Designing a minibinder against the Thoeris protein ThsB

Our target is the Thoeris protein ThsB, a TIR-like domain-containing protein from Pseudomonadota.

Target sequence: MADNKVIFVAFAIEDENIRNMIKGQSLRTDSPFEYIDMSVKEAYEEEWKKKVRTRILRSDGVLVIVSKNSLNSSGQQWEIQCAKEEKKKIRGIWAYKEDRTDLAGVDTMVWTWDNIAAWINSL

Starting minibinder sequence: QTRAEKAKEAFKEAMEGRKEKILEAASEDPEKLQEALNEAISQYEWFRDNGKKFIDSLSDYEELLESFREMVETAKKLLEEKRRQ

Folding the sequences together gives this model.
């Protein structure tokens, strides 16, 4: 009935403050989704990938924080590729007003509550 | 802890993290500090335009908004100082 969607947020570490803004948005009382903190701190790369894939599999969709930082983030790019391989719905939001980076394979929209809520409701 | 309190804390954490990045960029070249300033302005403008509906208390929202604004002003001053050097 009141089923909240579980969203994995893929971001470059340089944009983690924007991820925290998304977390704040998700905690609004009428939010249609639950943000689960899926930050993975793991020194061994293969263990990191395994944990991230498990979390993506449990999600209903993947929200990508897009900026020019994404172009040099192998971690975020791996998360996006993993989501594609697992056939998850993917949608990007631009992190910064003056940054409209085009990230290959990620349909990206302006960061507003209405746009995020509409996408969540389509899942 | 209520969802409203958790939301406020998340925005506060985002602001503090941005302030830390500005201070880190201030020890680097002016180009890095300019990038940090641009990101801070964008984050401030988003919160100014969108943040009120996520914070139950008007005084809490206004306090956070002022903190974001001060963060931007600090970054501007640091960049001006760097450019004079």
């Amino acid at each position: 009935m009141a089923d909240n969607k579980v969203i994995f947020v893929a971001f470059a570490i340089e944009d983690e403050n924007i991820r925290n803004m998304i977390k704040g948005q998700s905690l609004r009382t009428d939010s249609p989704f639950e943000y689960i903190d899926m930050s993975v701190k793991e020194a061994y790369e293969e263990e990191w990938k395994k944990k991230v894939r498990t979390r993506i599999l449990r999600s209903d969709g993947v929200l990508v924080i897009v900026s020019k930082n994404s172009l040099n983030s192998s971690g975020q790019q791996w998360e996006i590729q993993c989501a594609k391989e697992e056939k998850k719905k993917i949608r990007g939001i631009w992190a910064y007003k003056e940054d409209r980076t085009d990230l290959a394979g990620v349909d990206t929209m302006v960061w507003t509550w209405d746009n995020i809520a509409a996408w969540i409701n389509s899942l | 802890q209520t969802r409203a309190e958790k939301a406020k804390e998340a925005f506060k954490e985002a602001m503090e993290g941005r302030k830390e990045k500005i201070l880190e960029a201030a020890s680097e070249d002016p180009e890095k500090l300019q990038e940090a300033l641009n990101e801070a302005i964008s984050q401030y403008e988003w919160f100014r335009d969108n943040g009120k509906k996520f914070i139950d208390s008007l005084s809490d929202y206004e306090e956070l908004l002022e903190s974001f604004r001060e963060m931007v002003e600090t970054a501007k001053k640091l960049l001006e100082e760097k450019r004079r050097q």

Every structure and outcome here reflects a prediction model's view of the interface, not a laboratory measurement.

We begin with R18Q, in the binder's first helix. It seems that this swap is inconsequential for predicted binding. Binder Arg18 hydrogen-bonds to target Tyr96, whereas the shorter glutamine bonds to target Asn17. One polar contact may simply stand in for another, and the starting design remains the current lead.

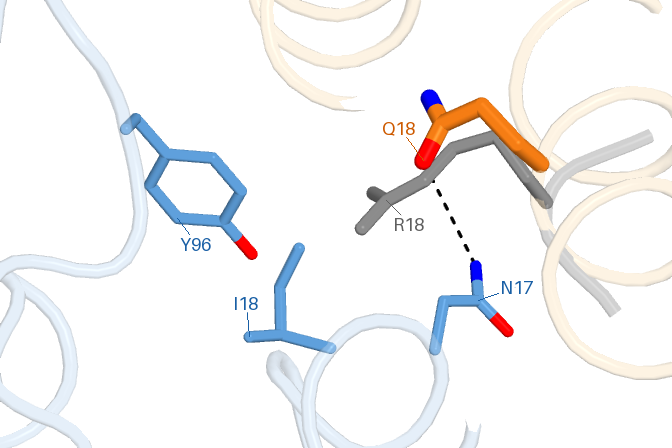
R18Q with target Asn17, Ile18 and Tyr96, showing the old side chain in gray, the new one in orange and target residues in blue. Each close-up shows one of several predicted models, with close polar atoms joined by dashes; only those that persist from model to model count as bonds in the text.

Now take E13P in the first helix with F54V in the second. If these swaps were made, binding would probably be severely compromised. In the current lead, Glu13 rests against target Asn20, and Phe54 against target Gln25, Arg28 and Trp113. The variant cannot be placed reliably on the target. Proline can disrupt a helix and valine offers less surface than a ring, so either could be responsible.

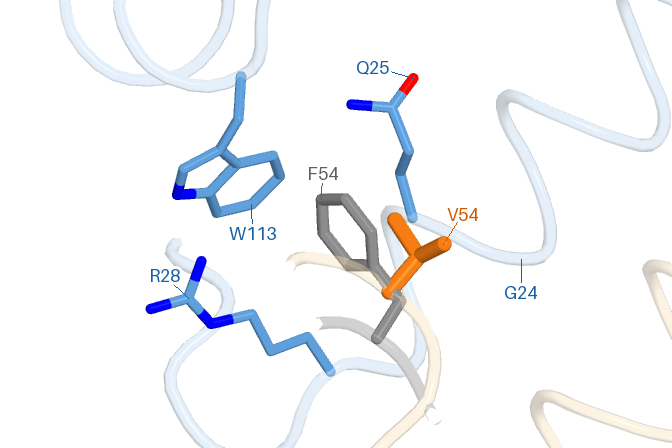
F54V, overlaid on the earlier design's pose, with target Gly24, Gln25, Arg28 and Trp113.

The likely effect of K53L, in the second helix, is that binding gets much weaker. Binder Lys53 only grazes target Arg28 and Trp113, yet with leucine there the prediction finds no convincing arrangement. Such light contacts don't explain so large a loss.

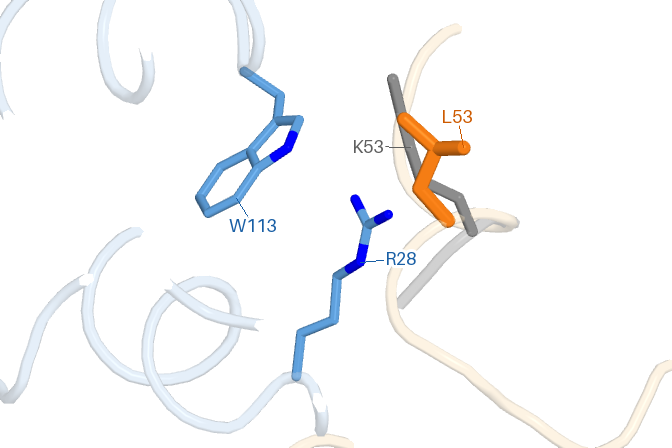
K53L beside target Arg28 and Trp113.

When you put F54Y into the binder, predicted affinity falls sharply. Tyrosine adds just a hydroxyl to the ring lying against target Gln25, Arg28 and Trp113, but the binder's placement becomes uncertain. Perhaps that spot has neither room nor a hydrogen-bond partner for the extra group.

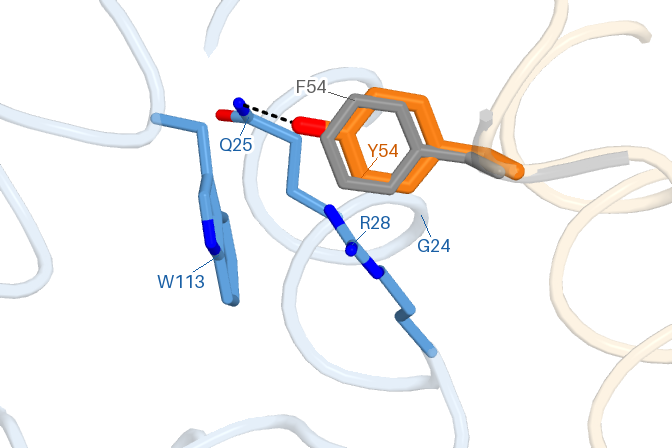
F54Y among target Gly24, Gln25, Arg28 and Trp113.

Next we pair A14N in the first helix with E39W in the second. It seems that together they are highly unfavorable to predicted binding. Binder Ala14 nestles against target Asn17, Asn20 and Met21, while binder Glu39 touches target Tyr96 and hydrogen-bonds to target Asn69. Both replacements are larger, and no dependable complex emerges. Crowding is plausible at either site.

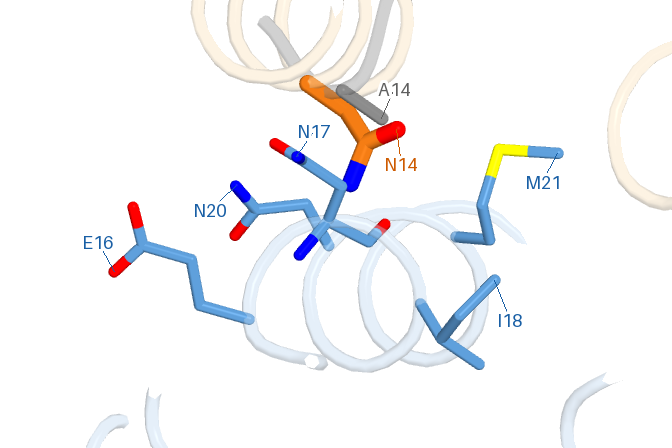
A14N, overlaid on the earlier design's pose, with target Glu16, Asn17, Ile18, Asn20 and Met21.

If S42E were made in the second helix, binding would probably be badly compromised. Binder Ser42 lies against target Tyr96 and hydrogen-bonds to the backbone of target Lys97. The variant has no trustworthy fit. A short hydroxyl side chain suits a close approach to this loop, and a longer, charged glutamate presumably cannot reproduce it.

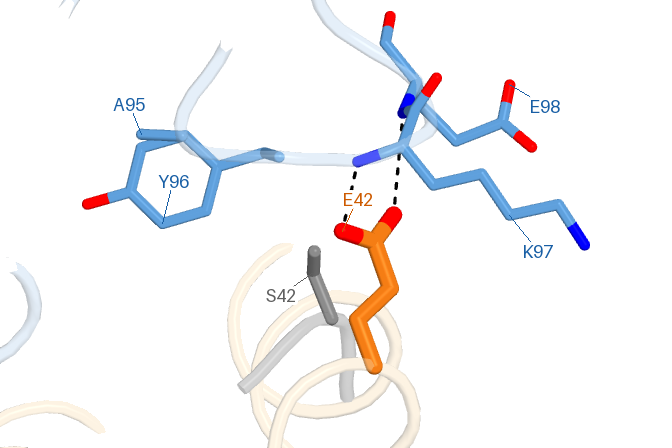
S42E beside target Ala95, Tyr96, Lys97 and Glu98.

The likely effect of F11N in the first helix, combined with F54W, is that binding gets far weaker. Binder Phe11 covers target Met21 and Gly24, a nonpolar patch that asparagine should suit poorly. Tryptophan, meanwhile, may be too bulky beside target Trp113. The modelled complex is unreliable, and we cannot separate the two effects.

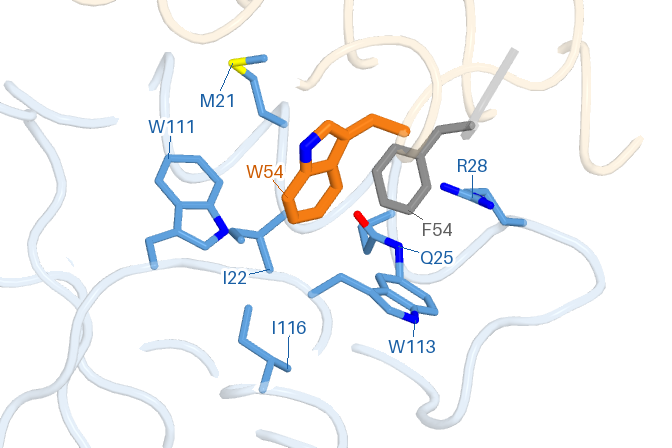
F54W with target residues including Met21, Gln25, Arg28, Trp111 and Trp113.

When you put E39I into the binder, expected affinity drops steeply. Binder Glu39 sits near the like charge of target Asp15, so removing the acid might sound helpful. But isoleucine cannot make a side-chain hydrogen bond to target Asn69, and its branched shape may fit poorly against target Tyr96. These remain guesses, since the variant has no clear placement.

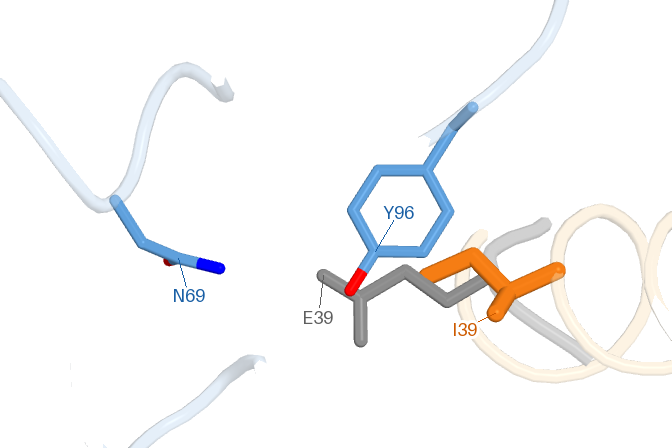
E39I with target Asn69 and Tyr96.

It seems that R3S, at the start of the first helix, is strongly unfavorable to predicted binding. Binder Arg3 lies along target Leu27 and hydrogen-bonds to the target backbone at Ser26, Leu27 and Arg28. Serine probably lacks the reach to hold this end of the helix, and the variant settles into no credible position.

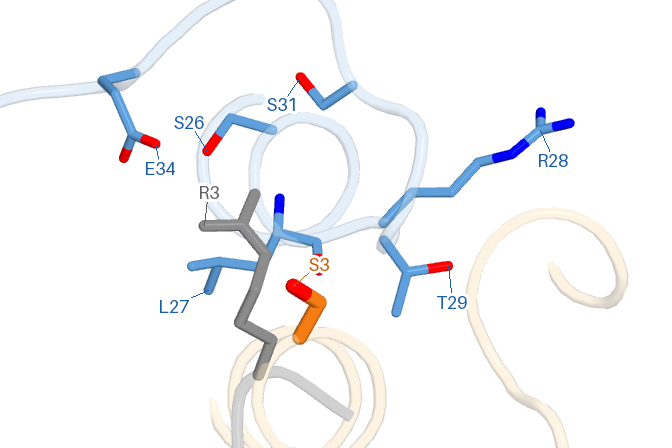
R3S, overlaid on the earlier design's pose, with target residues including Ser26, Leu27 and Arg28.

If A10Y were made in the first helix, binding would probably be greatly improved. Binder Ala10 touches target Lys23, whereas tyrosine spreads over Asn20, Lys23, Gly24 and Leu27 on the target helix. Glycine has no side chain, so the ring plausibly fills a shallow hollow that alanine leaves open. Elsewhere, binder Arg18 now leans on target Tyr96 and binder Glu35 on target Lys68, though binder Ala14 loses touch with target Asn20, and binder Phe68 with target Met21. This variant becomes the current lead.

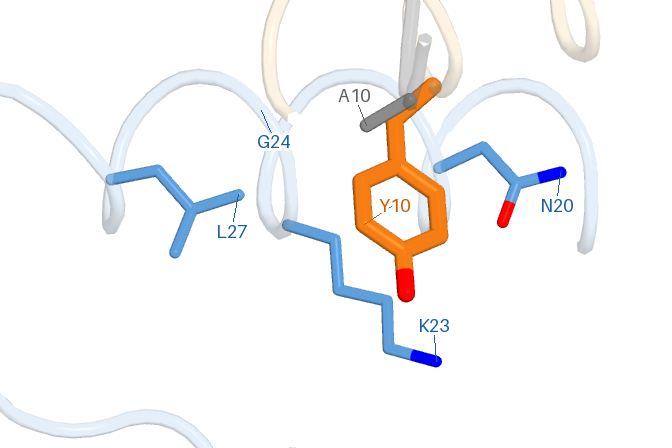
A10Y with target Asn20, Lys23, Gly24 and Leu27.

The likely effect of adding A4K, early in the first helix, is that binding gets much weaker. Binder Ala4 has no lasting contact with the target, and lysine merely brushes target Thr29. Binder Arg18 also stops leaning on target Tyr96, but these small shifts hardly account for the result.

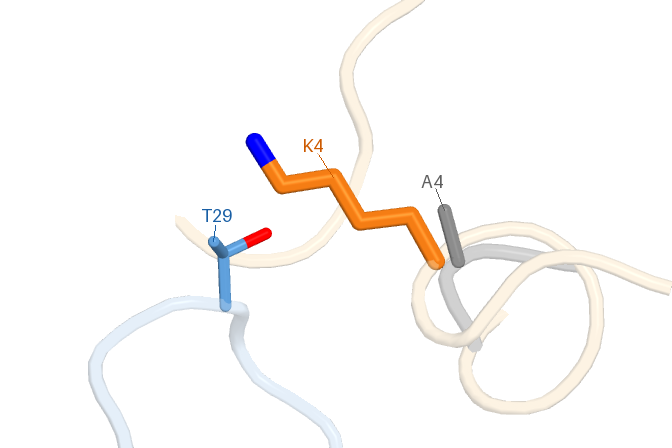
A4K near target Thr29.

When you put A4S and A14G into the current lead, predicted affinity rises. Binder Ser4, like the alanine before it, makes no consistent target contact. Binder Ala14 rests on target Asn17 and Met21, whereas glycine only skims target Asn17 and Asn20. Phe68, in the binder's third helix, regains target Met21, while binder Arg3 and Lys21 lose hydrogen bonds to the target backbone at Ser26 and Glu14, respectively. Removing a methyl group may let the helices settle differently, but neither swap is tested alone. Both are carried into the current lead.

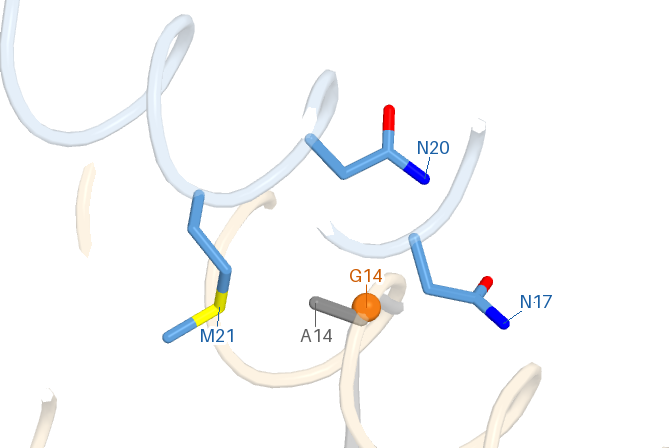
A14G with target Asn17, Asn20 and Met21.

It seems that K6Q with A7L, both in the first helix, is very unfavorable to predicted binding. Binder Lys6 just reaches target Leu27, and binder Ala7 tucks against target Gly24 and Leu27. The variant yields no reliable complex. Leucine may overfill the alanine's space, although the glutamine could contribute too.

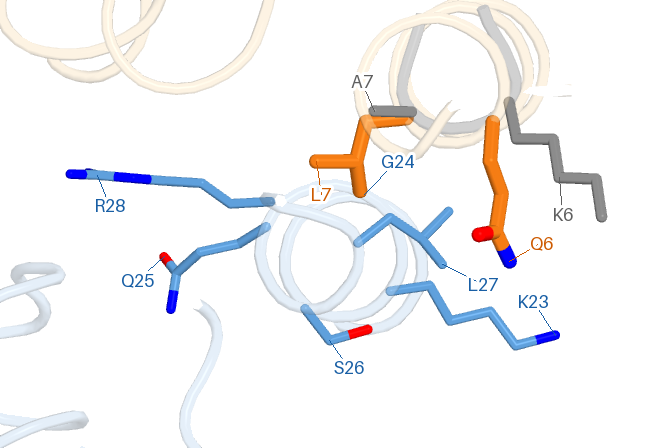
A7L and K6Q, overlaid on the earlier design's pose, with the target stretch from Lys23 to Arg28.

If R3V were made, binding would probably be heavily compromised. In the current lead, Arg3 rests on target Leu27, and valine keeps that contact. Farther away, the backbone of binder Gly17 loses its hydrogen bond to target Asn17, and binder Trp46 parts from target Gln25. The local contact doesn't explain the loss, but a shorter side chain may alter how the whole binder sits.

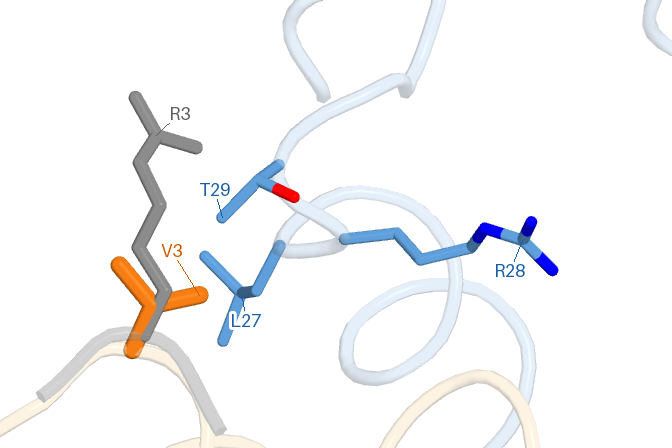
R3V beside target Leu27, Arg28 and Thr29.

Now consider A7L with N50E, the latter in the second helix. The likely effect is that binding gets far weaker. Binder Leu7 keeps target Gly24 and Leu27 and adds target Arg28. Binder Asn50 has no regular target partner, while glutamate meets target Thr112 and hydrogen-bonds to the backbone of target Trp113. Yet binder Gly17 loses its bond to target Asn17, and binder Phe47 leaves target Met21. New contacts at the edge may come at the center's expense. Both variants containing A7L fare poorly, but neither isolates it.

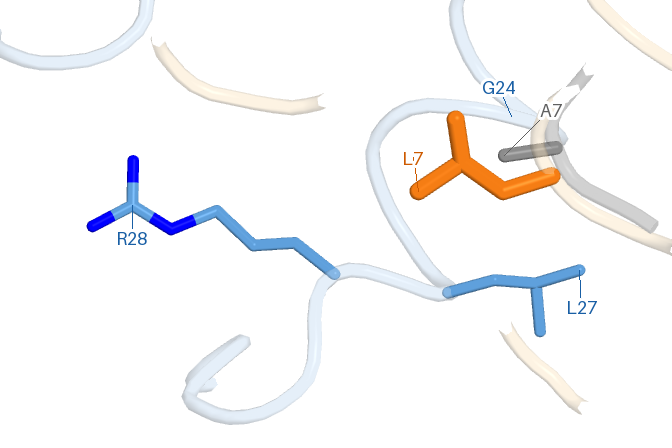
A7L with target Gly24, Leu27 and Arg28.

When you put E45D into the second helix, modelled affinity falls a long way. In the current lead, Glu45 forms a salt bridge with target Lys97. Aspartate keeps the charge but is one carbon shorter, and the binder's position becomes doubtful. That suggests reach matters here as well as charge.

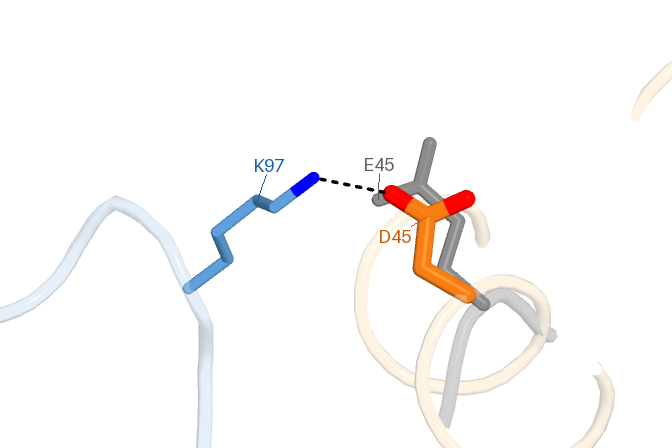
E45D with target Lys97.

It seems that Y10A, placed in the current lead, is strongly unfavorable to predicted binding. Binder Tyr10 covers target Lys23, Gly24 and Leu27, and alanine retains only Lys23. Binder Gly17 also loses its bond to target Asn17. Binder Arg3 regains the backbone of target Ser26 and binder Lys53 meets target Trp113, apparently without compensating. This reversal supports a role for the ring itself.

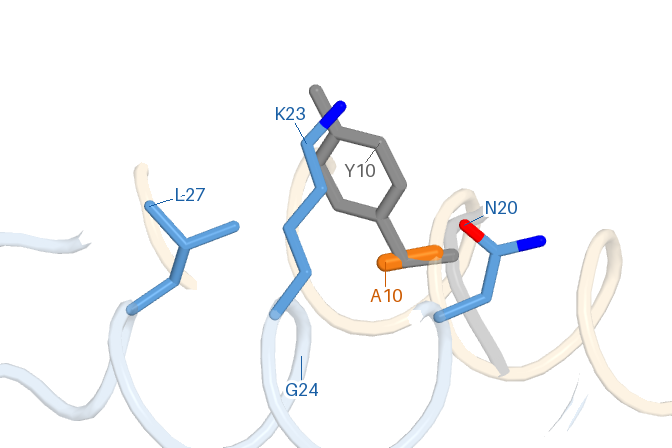
Y10A with target Asn20, Lys23, Gly24 and Leu27.

The best design overall therefore carries A4S, A10Y and A14G. Its interface is confidently modelled, and it is predicted to bind far better than the starting design.

Final sequence: QTRSEKAKEYFKEGMEGRKEKILEAASEDPEKLQEALNEAISQYEWFRDNGKKFIDSLSDYEELLESFREMVETAKKLLEEKRRQ

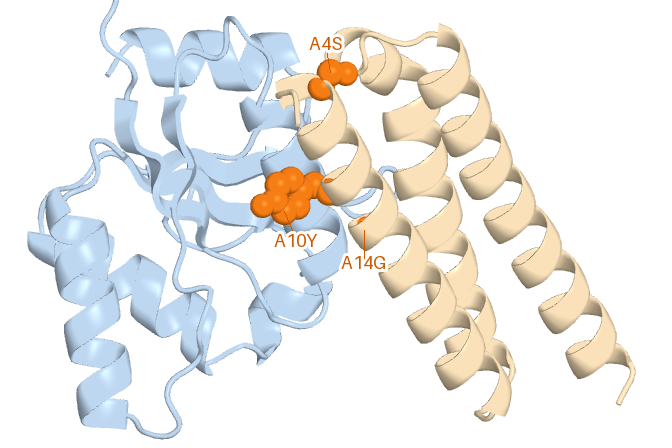
The whole final complex, with the target in pale blue, the binder in pale orange and the side chains that differ from the start as orange spheres.

So what does this target want? Along the binder's first helix, the predictions favor aromatic rings beside small residues. Tyr10 and Phe11 cover the target helix around Met21, Gly24 and Leu27, flanked by binder Ala7 and Gly14, though the case for keeping those two small rests on paired swaps. At binder position 3, beside target Leu27, a long arginine is preferred to serine or valine.

Target Met21 also gathers binder Gln43, Trp46, Phe47 and Phe68, a largely aromatic cluster that no swap tests. Binder position 54 favors phenylalanine against target Gln25, Arg28 and Trp113. At the target's Tyr96 and Lys97 loop, the predictions favor polar side chains of the appropriate length, namely binder Glu39, Ser42 and Glu45, while binder position 18 accepts arginine or glutamine.

They argue against removing the binder's ring at position 10, adding a hydroxyl at 54, or using isoleucine at 39, glutamate at 42 or aspartate at 45. Lysine at 4 and leucine at 53 are disfavored too, so even positions with little target contact deserve care.